Engineer: The target is a Por secretion system C-terminal sorting domain-containing protein from Bacillota.

Target sequence: MITAFSELNKEPAVEVTVNGMKMDITATPVAGTSIKTIEVLKDGASLKKVNYKSSYSYTANSAGVYTVKVTSSNKDVTTKEVTIE

Starting nanobody, numbered sequentially along the chain: EVQLVESGGGLVQPGGSLRLSCAASGFTISGYDMAWFRQAPGKEREFVAESTTDGDPHYGASVVGRFTMSRDDSKNTVYLQMNSLRAEDTAVYYCAADNPSISSEEYDYWGQGTLVTVSS

Structure prediction before any mutation:
């Protein structure tokens, strides 16, 4: 009963737009939360991490599959795989 | 044993101020992101503020400009100065701690909460 309201979608909404080697990342927090981190990874290695920003642009140095990991202030996580060709 | 104990809650009139404290024992806050959350009856828990390990505080949109978080590592304590209080700030306020070196789905430690009531 006490958690009925907490069962709504709590993960941040994440959109990534790719232009060439550039990823434009936009994260929209769920009400009552903030975006704690946006992190770009490749092969499990963190390439860039920014704190308390809802948008970020990352320019990749090489083609490949990248992971965008967005963590909310509640620790809820959304991940997106991004292919740079 | 690990504890976070909040204090300083109470009844205050709209426009008033309160200062909350959260004293930690069983661990040292200097290595942790420390945060404040609140939950009003019938509502979801809401992020209020966080002081990362580098000490820069960040605030939820509903409180930015009115609340100020600080930490005193020598006293193993964090504080929340709440100014310009409104009725919608009425909630139980919780202190939480997160070790940023460990990937986790939840904050590591939580306090029991302290009640703040903003009412005429």
């Amino acid at each position: 009963m006490i958690t009925a309201f907490s069962e709504l979608n709590k993960e941040p909404a994440v959109e990534v737009t790719v232009n060439g080697m550039k990823m434009d990342i936009t994260a929209t927090p769920v009400a009552g939360t903030s975006i704690k981190t946006i992190e770009v990874l490749k092969d499990g290695a963190s390439l860039k991490k920014v704190n308390y920003k809802s948008s970020y642009s990352y320019t990749a140095n090489s083609a490949g599959v990248y992971t965008v990991k967005v963590t909310s202030s509640n620790k809820d996580v959304t991940t997106k795989e991004v292919t740079i060709e | 044993e690990v504890q976070l104990v909040e204090s300083g809650g109470g009844l205050v009139q709209p426009g008033g101020s309160l200062r909350l404290s959260c004293a930690a024992s069983g661990f040292t806050i200097s290595g942790y992101d420390m945060a404040w959350f609140r939950q009003a009856p019938g509502k979801e828990r809401e992020f209020v503020a966080e002081s990362t390990t580098d000490g820069d505080p960040h605030y939820g949109a509903s409180v930015v400009g009115r609340f100020t978080m600080s930490r005193d590592d020598s006293k193993n304590t964090v504080y929340l100065q709440m100014n310009s209080l409104r009725a919608e700030d009425t909630a139980v306020y919780y202190c939480a701690a997160d070790n940023p070196s460990i990937s986790s789905e939840e904050y590591d430690y939580w306090g029991q909460g302290t009640l703040v009531t903003v009412s005429s």

Analyst: The structures and binding effects here are model predictions, so experiments might show something different.

Engineer: The first candidate combines D33E in the binder's CDR1 with E106Q in CDR3. D33 forms a salt bridge with target K36, while E106 only grazes target K75.

Analyst: It is a poorer predicted binder than the starting design, which remains the incumbent. The model cannot place it reliably on the target, and either mutation could be responsible.

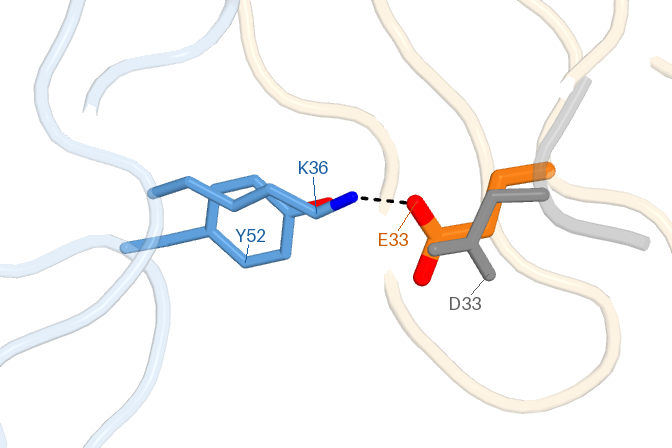
D33E beside target K36 and Y52, with the old side chain gray, the new one orange and target residues blue. Each close-up shows one of several predicted models, with close polar atoms joined by dashes; the text follows the consensus of the predictions, so the two can differ.

Engineer: What about E106Y alone, putting an aromatic ring at that marginal contact with target K75?

Analyst: Predicted binding is poorer, so the incumbent stays. No dependable pose emerges. The ring may be awkward to accommodate there, though the contacts don't establish a cause.

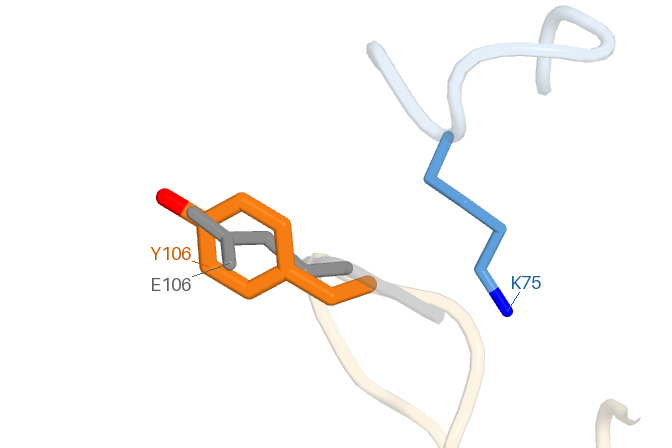
E106Y near target K75.

Engineer: Next, E106Q comes with E50A in CDR2. Binder E50 makes a salt bridge with target K36, and both hydrogen-bonds to and packs against target Y52.

Analyst: This is a far better predicted binder and becomes the incumbent. A50 keeps only the packing against Y52, and Q106 still just brushes K75. Elsewhere, binder T52 now rests against target N51, H58 hydrogen-bonds to target S34, and P100 gains a backbone hydrogen bond with target K49. Binder D33 and D98 already pair with K36, so removing another acid may relieve crowded charge, although the mutations share the credit.

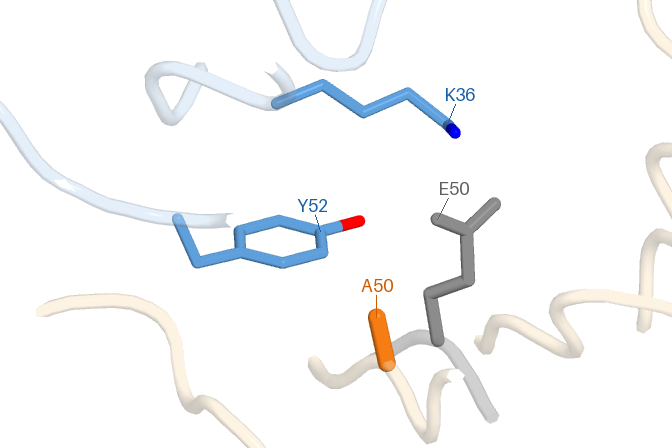
E50A beside target K36 and Y52.

Engineer: And S103D in CDR3, where the serine hydrogen-bonds to target K69?

Analyst: That makes a better predicted binder, and it is carried forward. D103 forms a salt bridge with K69. The gain probably comes from giving the positive lysine a charged partner in place of a neutral hydroxyl.

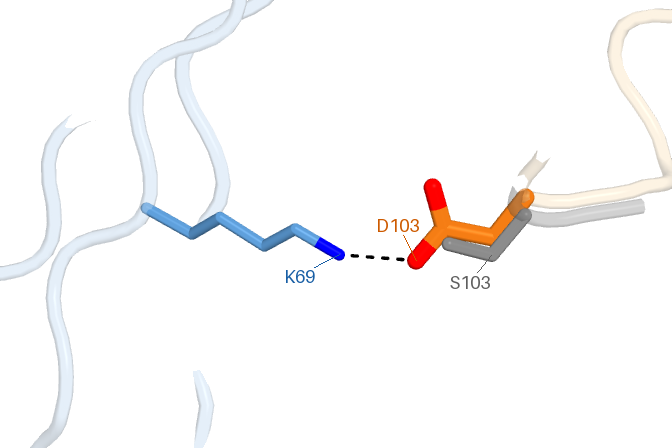
S103D beside target K69.

Engineer: Suppose A50E and Q106E restore both original glutamates. A50 currently lies against target Y52, and Q106 skims target K75.

Analyst: The result is a much poorer predicted binder, and the incumbent holds. E50 regains its salt bridge to K36 and its hydrogen bond to Y52, while E106 remains peripheral. Binder Y107, however, stops packing against target K36 and S73. A salt bridge can apparently cost more than it returns, perhaps because burying clustered acids means stripping away their water.

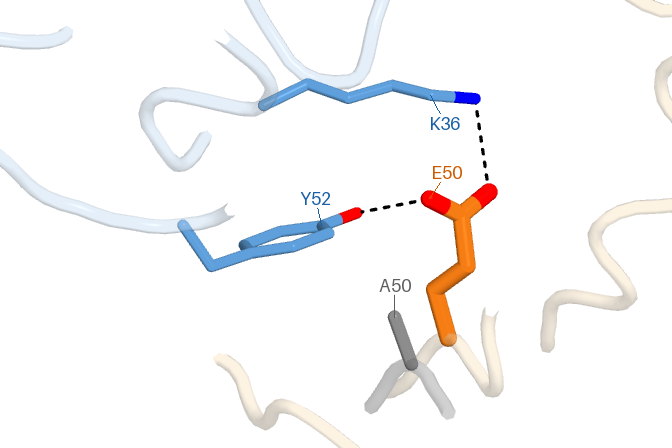
A50E beside target K36 and Y52.

Engineer: How do D98E and D103N fare, both in CDR3? D98 packs against target K36 and forms salt bridges with it and K75, while D103 pairs with target K69.

Analyst: They give a far poorer predicted binder and are dropped. With no trustworthy placement, the new contacts are unknown. Glutamate may be too long to sit between the lysines, and asparagine lacks the charge for K69, but these effects can't be separated.

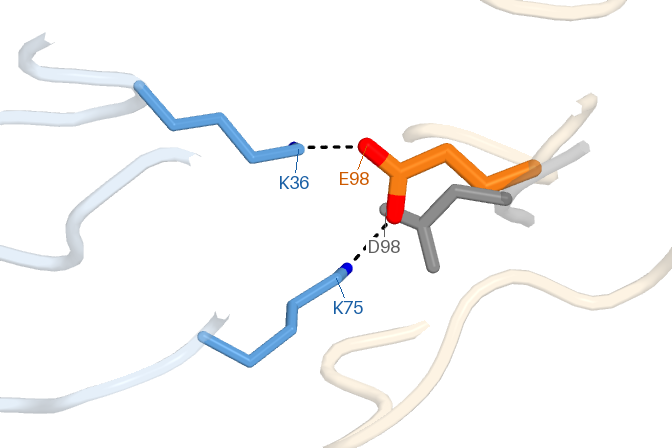
D98E with target K36 and K75.

Engineer: Now take T52S in CDR2 with D103T. Binder T52 sits against target N51 and Y52, and D103 has its salt bridge to K69.

Analyst: Predicted binding is much poorer, leaving the incumbent in place. S52 hardly reaches target Y52, T103 finds no lasting partner, and framework residue F47 loses its packing on that same tyrosine. Removing threonine's methyl group plausibly loosens this patch just as CDR3 gives up an attachment.

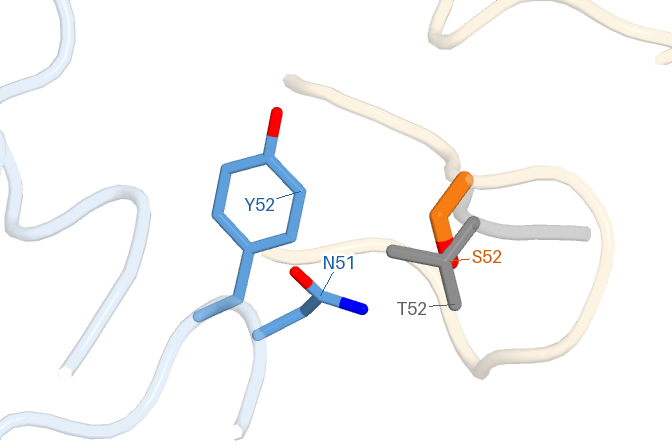
T52S beside target N51 and Y52.

Engineer: What happens with D33S and S104N? D33 pairs with target K36, and S104 in CDR3 has a backbone hydrogen bond with target K75.

Analyst: The candidate is a far poorer predicted binder and is set aside. Its position on the target is uncertain. Serine cannot replace the charge at 33, and the larger asparagine might disturb the close approach at 104.

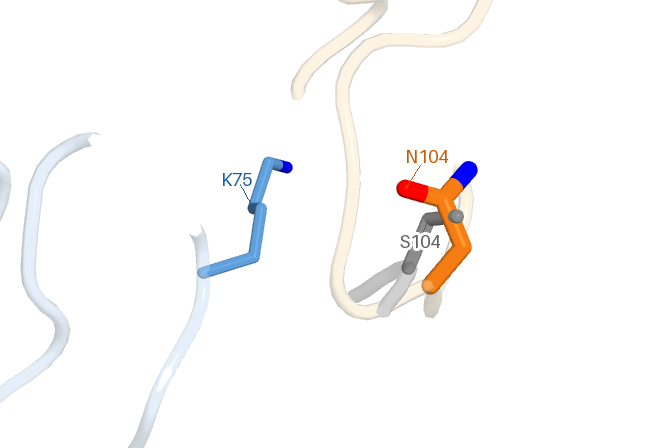
S104N near target K75, with the variant laid onto the earlier design's pose.

Engineer: Another candidate joins D98E to P100L in CDR3. D98 bridges target K36 and K75, while P100 now only brushes target K49.

Analyst: The incumbent survives, as this is a much poorer predicted binder with no reliable docking arrangement. Both candidates containing D98E fare badly, which casts suspicion on the extra length without isolating it. Losing proline could also relax the loop's shape.

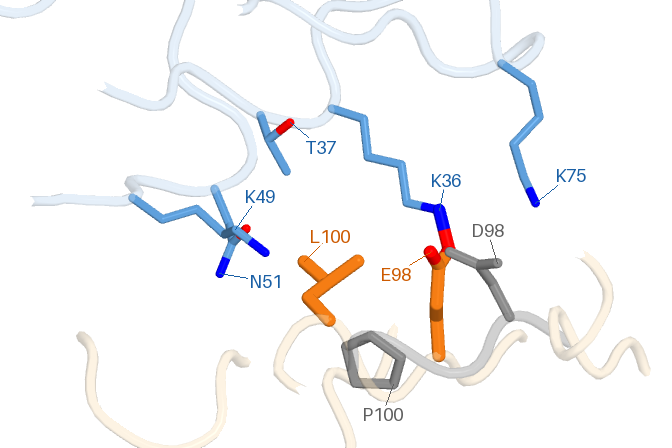
D98E and P100L with target K36, T37, K49, N51 and K75.

Engineer: Consider D33E with D103W. The existing aspartates form salt bridges with target K36 and K69, respectively.

Analyst: Together they make a better predicted binder, the new incumbent. E33 keeps the bridge to K36 and also reaches target Y52, hydrogen-bonding and packing there. W103 trades the K69 bridge for packing against target T71 and V77, whose methyl groups suit a broad ring. Binder Y107 loses its packing on K36 and S73.

Either mutation could drive the gain. D33E was also in the first candidate, but with E50 present. E33 now makes the contacts E50 once made, so it may need the room alanine leaves.

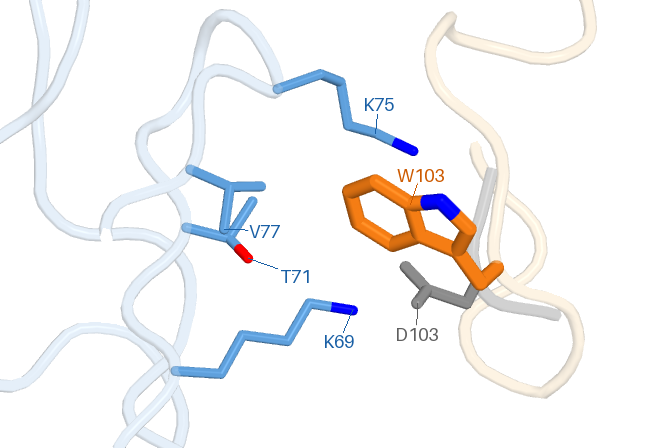
D103W with target K69, T71, K75 and V77.

Engineer: From there, what about A50E with I102Y? A50 touches target Y52, while I102 in CDR3 has no consistent target contact.

Analyst: A far poorer predicted binder results, and neither mutation is kept. The model settles on no convincing pose. E50 might compete with E33 for K36 and Y52, though the tyrosine at 102 could contribute too.

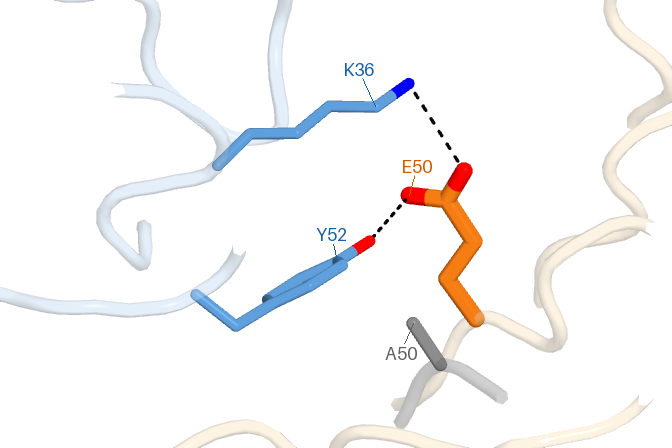
A50E beside target K36 and Y52.

Engineer: Next is Y107G alone, in CDR3. The tyrosine hydrogen-bonds to the backbone of target S73 and leans against K75.

Analyst: That is a much poorer predicted binder, so Y107 stays. The complex becomes ill-defined. Glycine removes both ring and hydroxyl and adds flexibility, suggesting that the tyrosine helps hold this loop against the target.

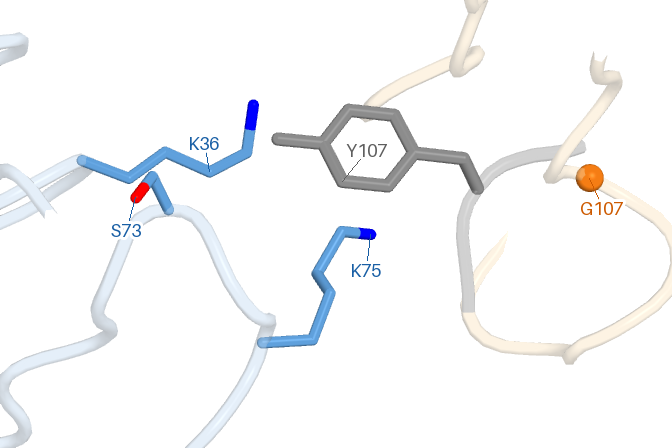
Y107G with target K36, S73 and K75, with the variant laid onto the earlier design's pose.

Engineer: And Y107D with E33D? Besides changing that tyrosine's contacts with target S73 and K75, this shortens the acid that reaches target K36 and Y52.

Analyst: It comes out a far poorer predicted binder, without a credible pose, and the incumbent stands. D33 was compatible with earlier incumbents, so I suspect Y107D more. An acid near a lysine need not replace a ring lying along its hydrocarbon stem.

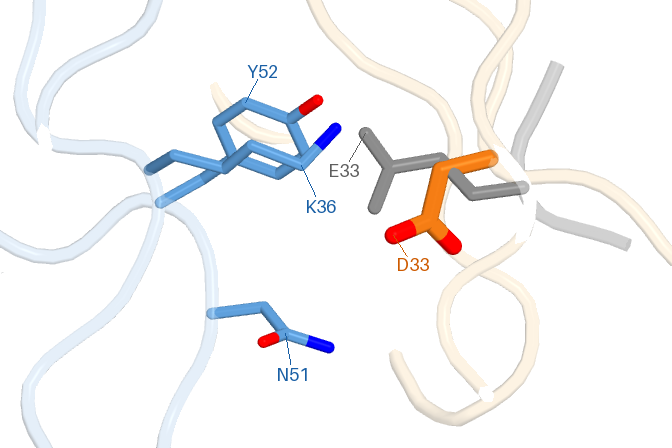
E33D with target K36, N51 and Y52.

Engineer: What if A50I accompanies Y107F? A50 packs against target Y52, and Y107 offers its ring to K75 and a hydrogen bond to S73.

Analyst: Predicted binding is again far poorer, and both are discarded. The model is unsure where the nanobody sits. Phenylalanine lacks the hydroxyl, while branched isoleucine may crowd Y52, so the hydroxyl's own importance remains open.

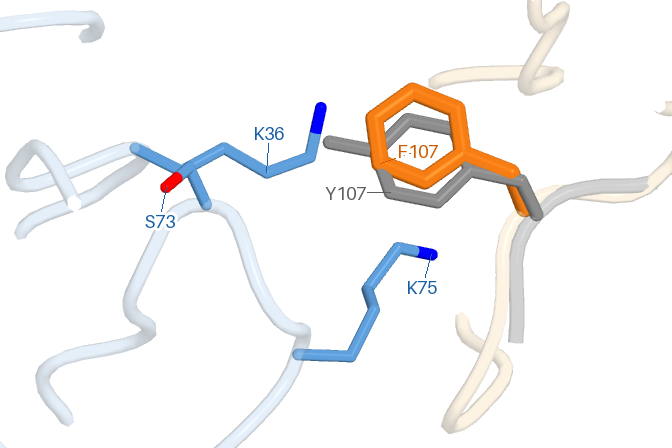
Y107F with target K36, S73 and K75, with the variant laid onto the earlier design's pose.

Engineer: How about S104Y by itself, at the backbone hydrogen bond with target K75?

Analyst: The incumbent is retained over a much poorer predicted binder whose placement is unresolved. Even a backbone contact can depend on the side chain fitting nearby. Together with the S104N candidate, this suggests little room for bulk.

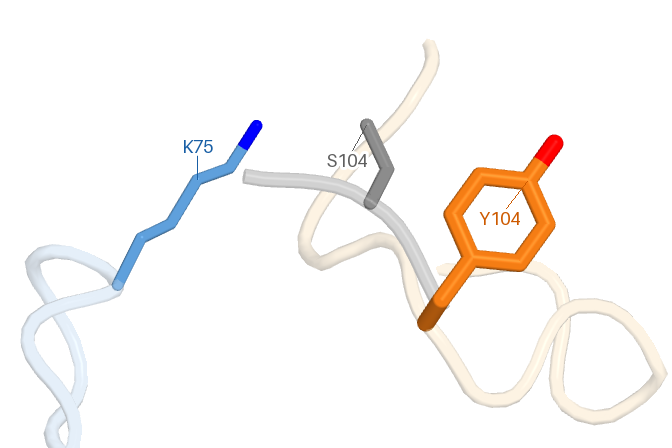
S104Y near target K75.

Engineer: Then D98Y, replacing the acid that pairs with target K36 and K75?

Analyst: This yields a far poorer predicted binder, so D98 remains. No clear binding arrangement is found. A bulky neutral ring probably cannot hold two positive side chains as a compact carboxylate does.

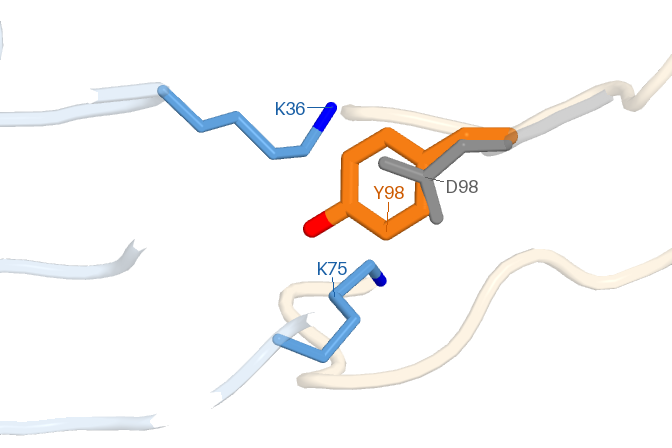
D98Y with target K36 and K75, with the variant laid onto the earlier design's pose.

Engineer: P100W changes a residue that only lightly touches target K49. What follows?

Analyst: A much poorer predicted binder, which cannot be placed with confidence and is not kept. That faint contact doesn't explain the drop. Proline may be shaping CDR3, or larger residues may not fit, and either reading agrees with the P100L candidate.

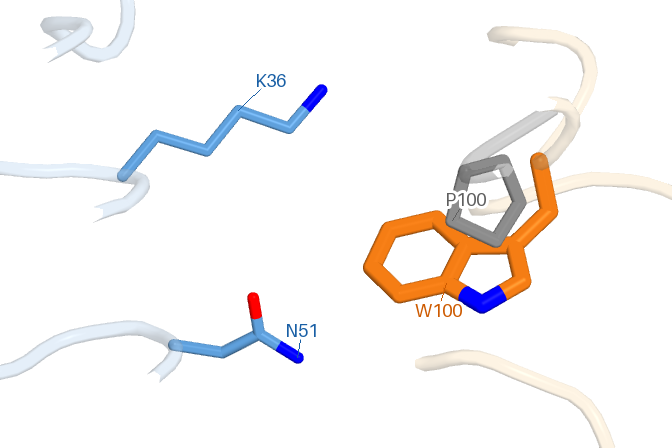
P100W with target K36 and N51.

Engineer: Take Y59H in CDR2 with D98M. Y59 grazes target S34, while D98 bridges target K36 and K75.

Analyst: The pair makes a far poorer predicted binder with an uncertain pose, and the incumbent is unchanged. Methionine removes the charge and adds length. That is the likelier cause given D98Y, although Y59H is never seen alone.

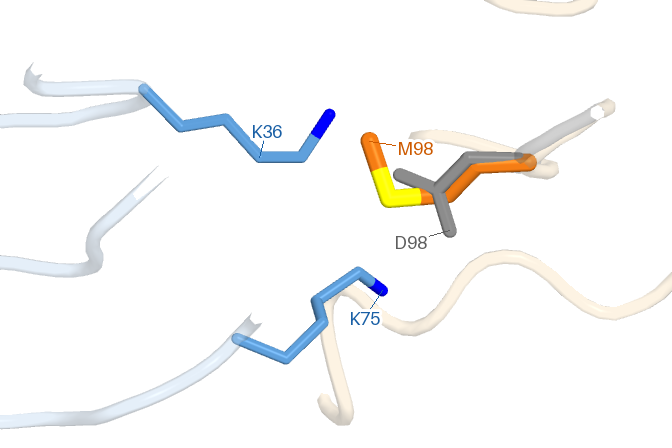
D98M with target K36 and K75, with the variant laid onto the earlier design's pose.

Engineer: Which design is best overall?

Analyst: The one carrying D33E, E50A, S103W and E106Q. It is a far better predicted binder than the start, with a confidently modelled interface.

Final sequence: EVQLVESGGGLVQPGGSLRLSCAASGFTISGYEMAWFRQAPGKEREFVAASTTDGDPHYGASVVGRFTMSRDDSKNTVYLQMNSLRAEDTAVYYCAADNPSIWSEQYDYWGQGTLVTVSS

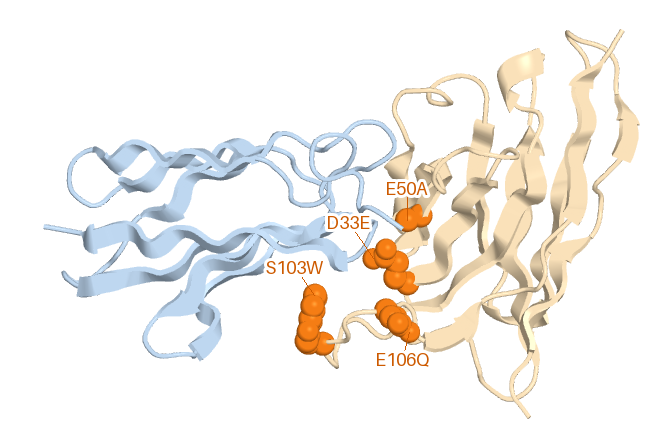
The whole final complex, with the target pale blue, the binder pale orange and side chains that differ from the start as orange spheres.

Engineer: What does this target want from a binder?

Analyst: The predictions favor precisely placed acids facing its lysines: a short aspartate at binder 98 for target K36 and K75, and an acid at 33, where glutamate reaches both K36 and Y52. Around target Y52, they favor a small alanine at 50 and threonine at 52, alongside F47 and H58. Framework E46 and F47 also hold target G32 throughout the starting and final interfaces.

In CDR3, they favor proline at 100, a small serine at 104, and tyrosine at 107 against target S73 and K75. Position 103 can use aspartate toward target K69 or, as in the best design alongside E33, tryptophan against T71 and V77. Glutamine at 106 is retained, with its own contribution unresolved.

The predictions argue against restoring glutamate at 50, replacing D98 or Y107, and adding bulk at 100, 104 or 106. An extra salt bridge appears worthwhile only when the surrounding interface can accommodate it.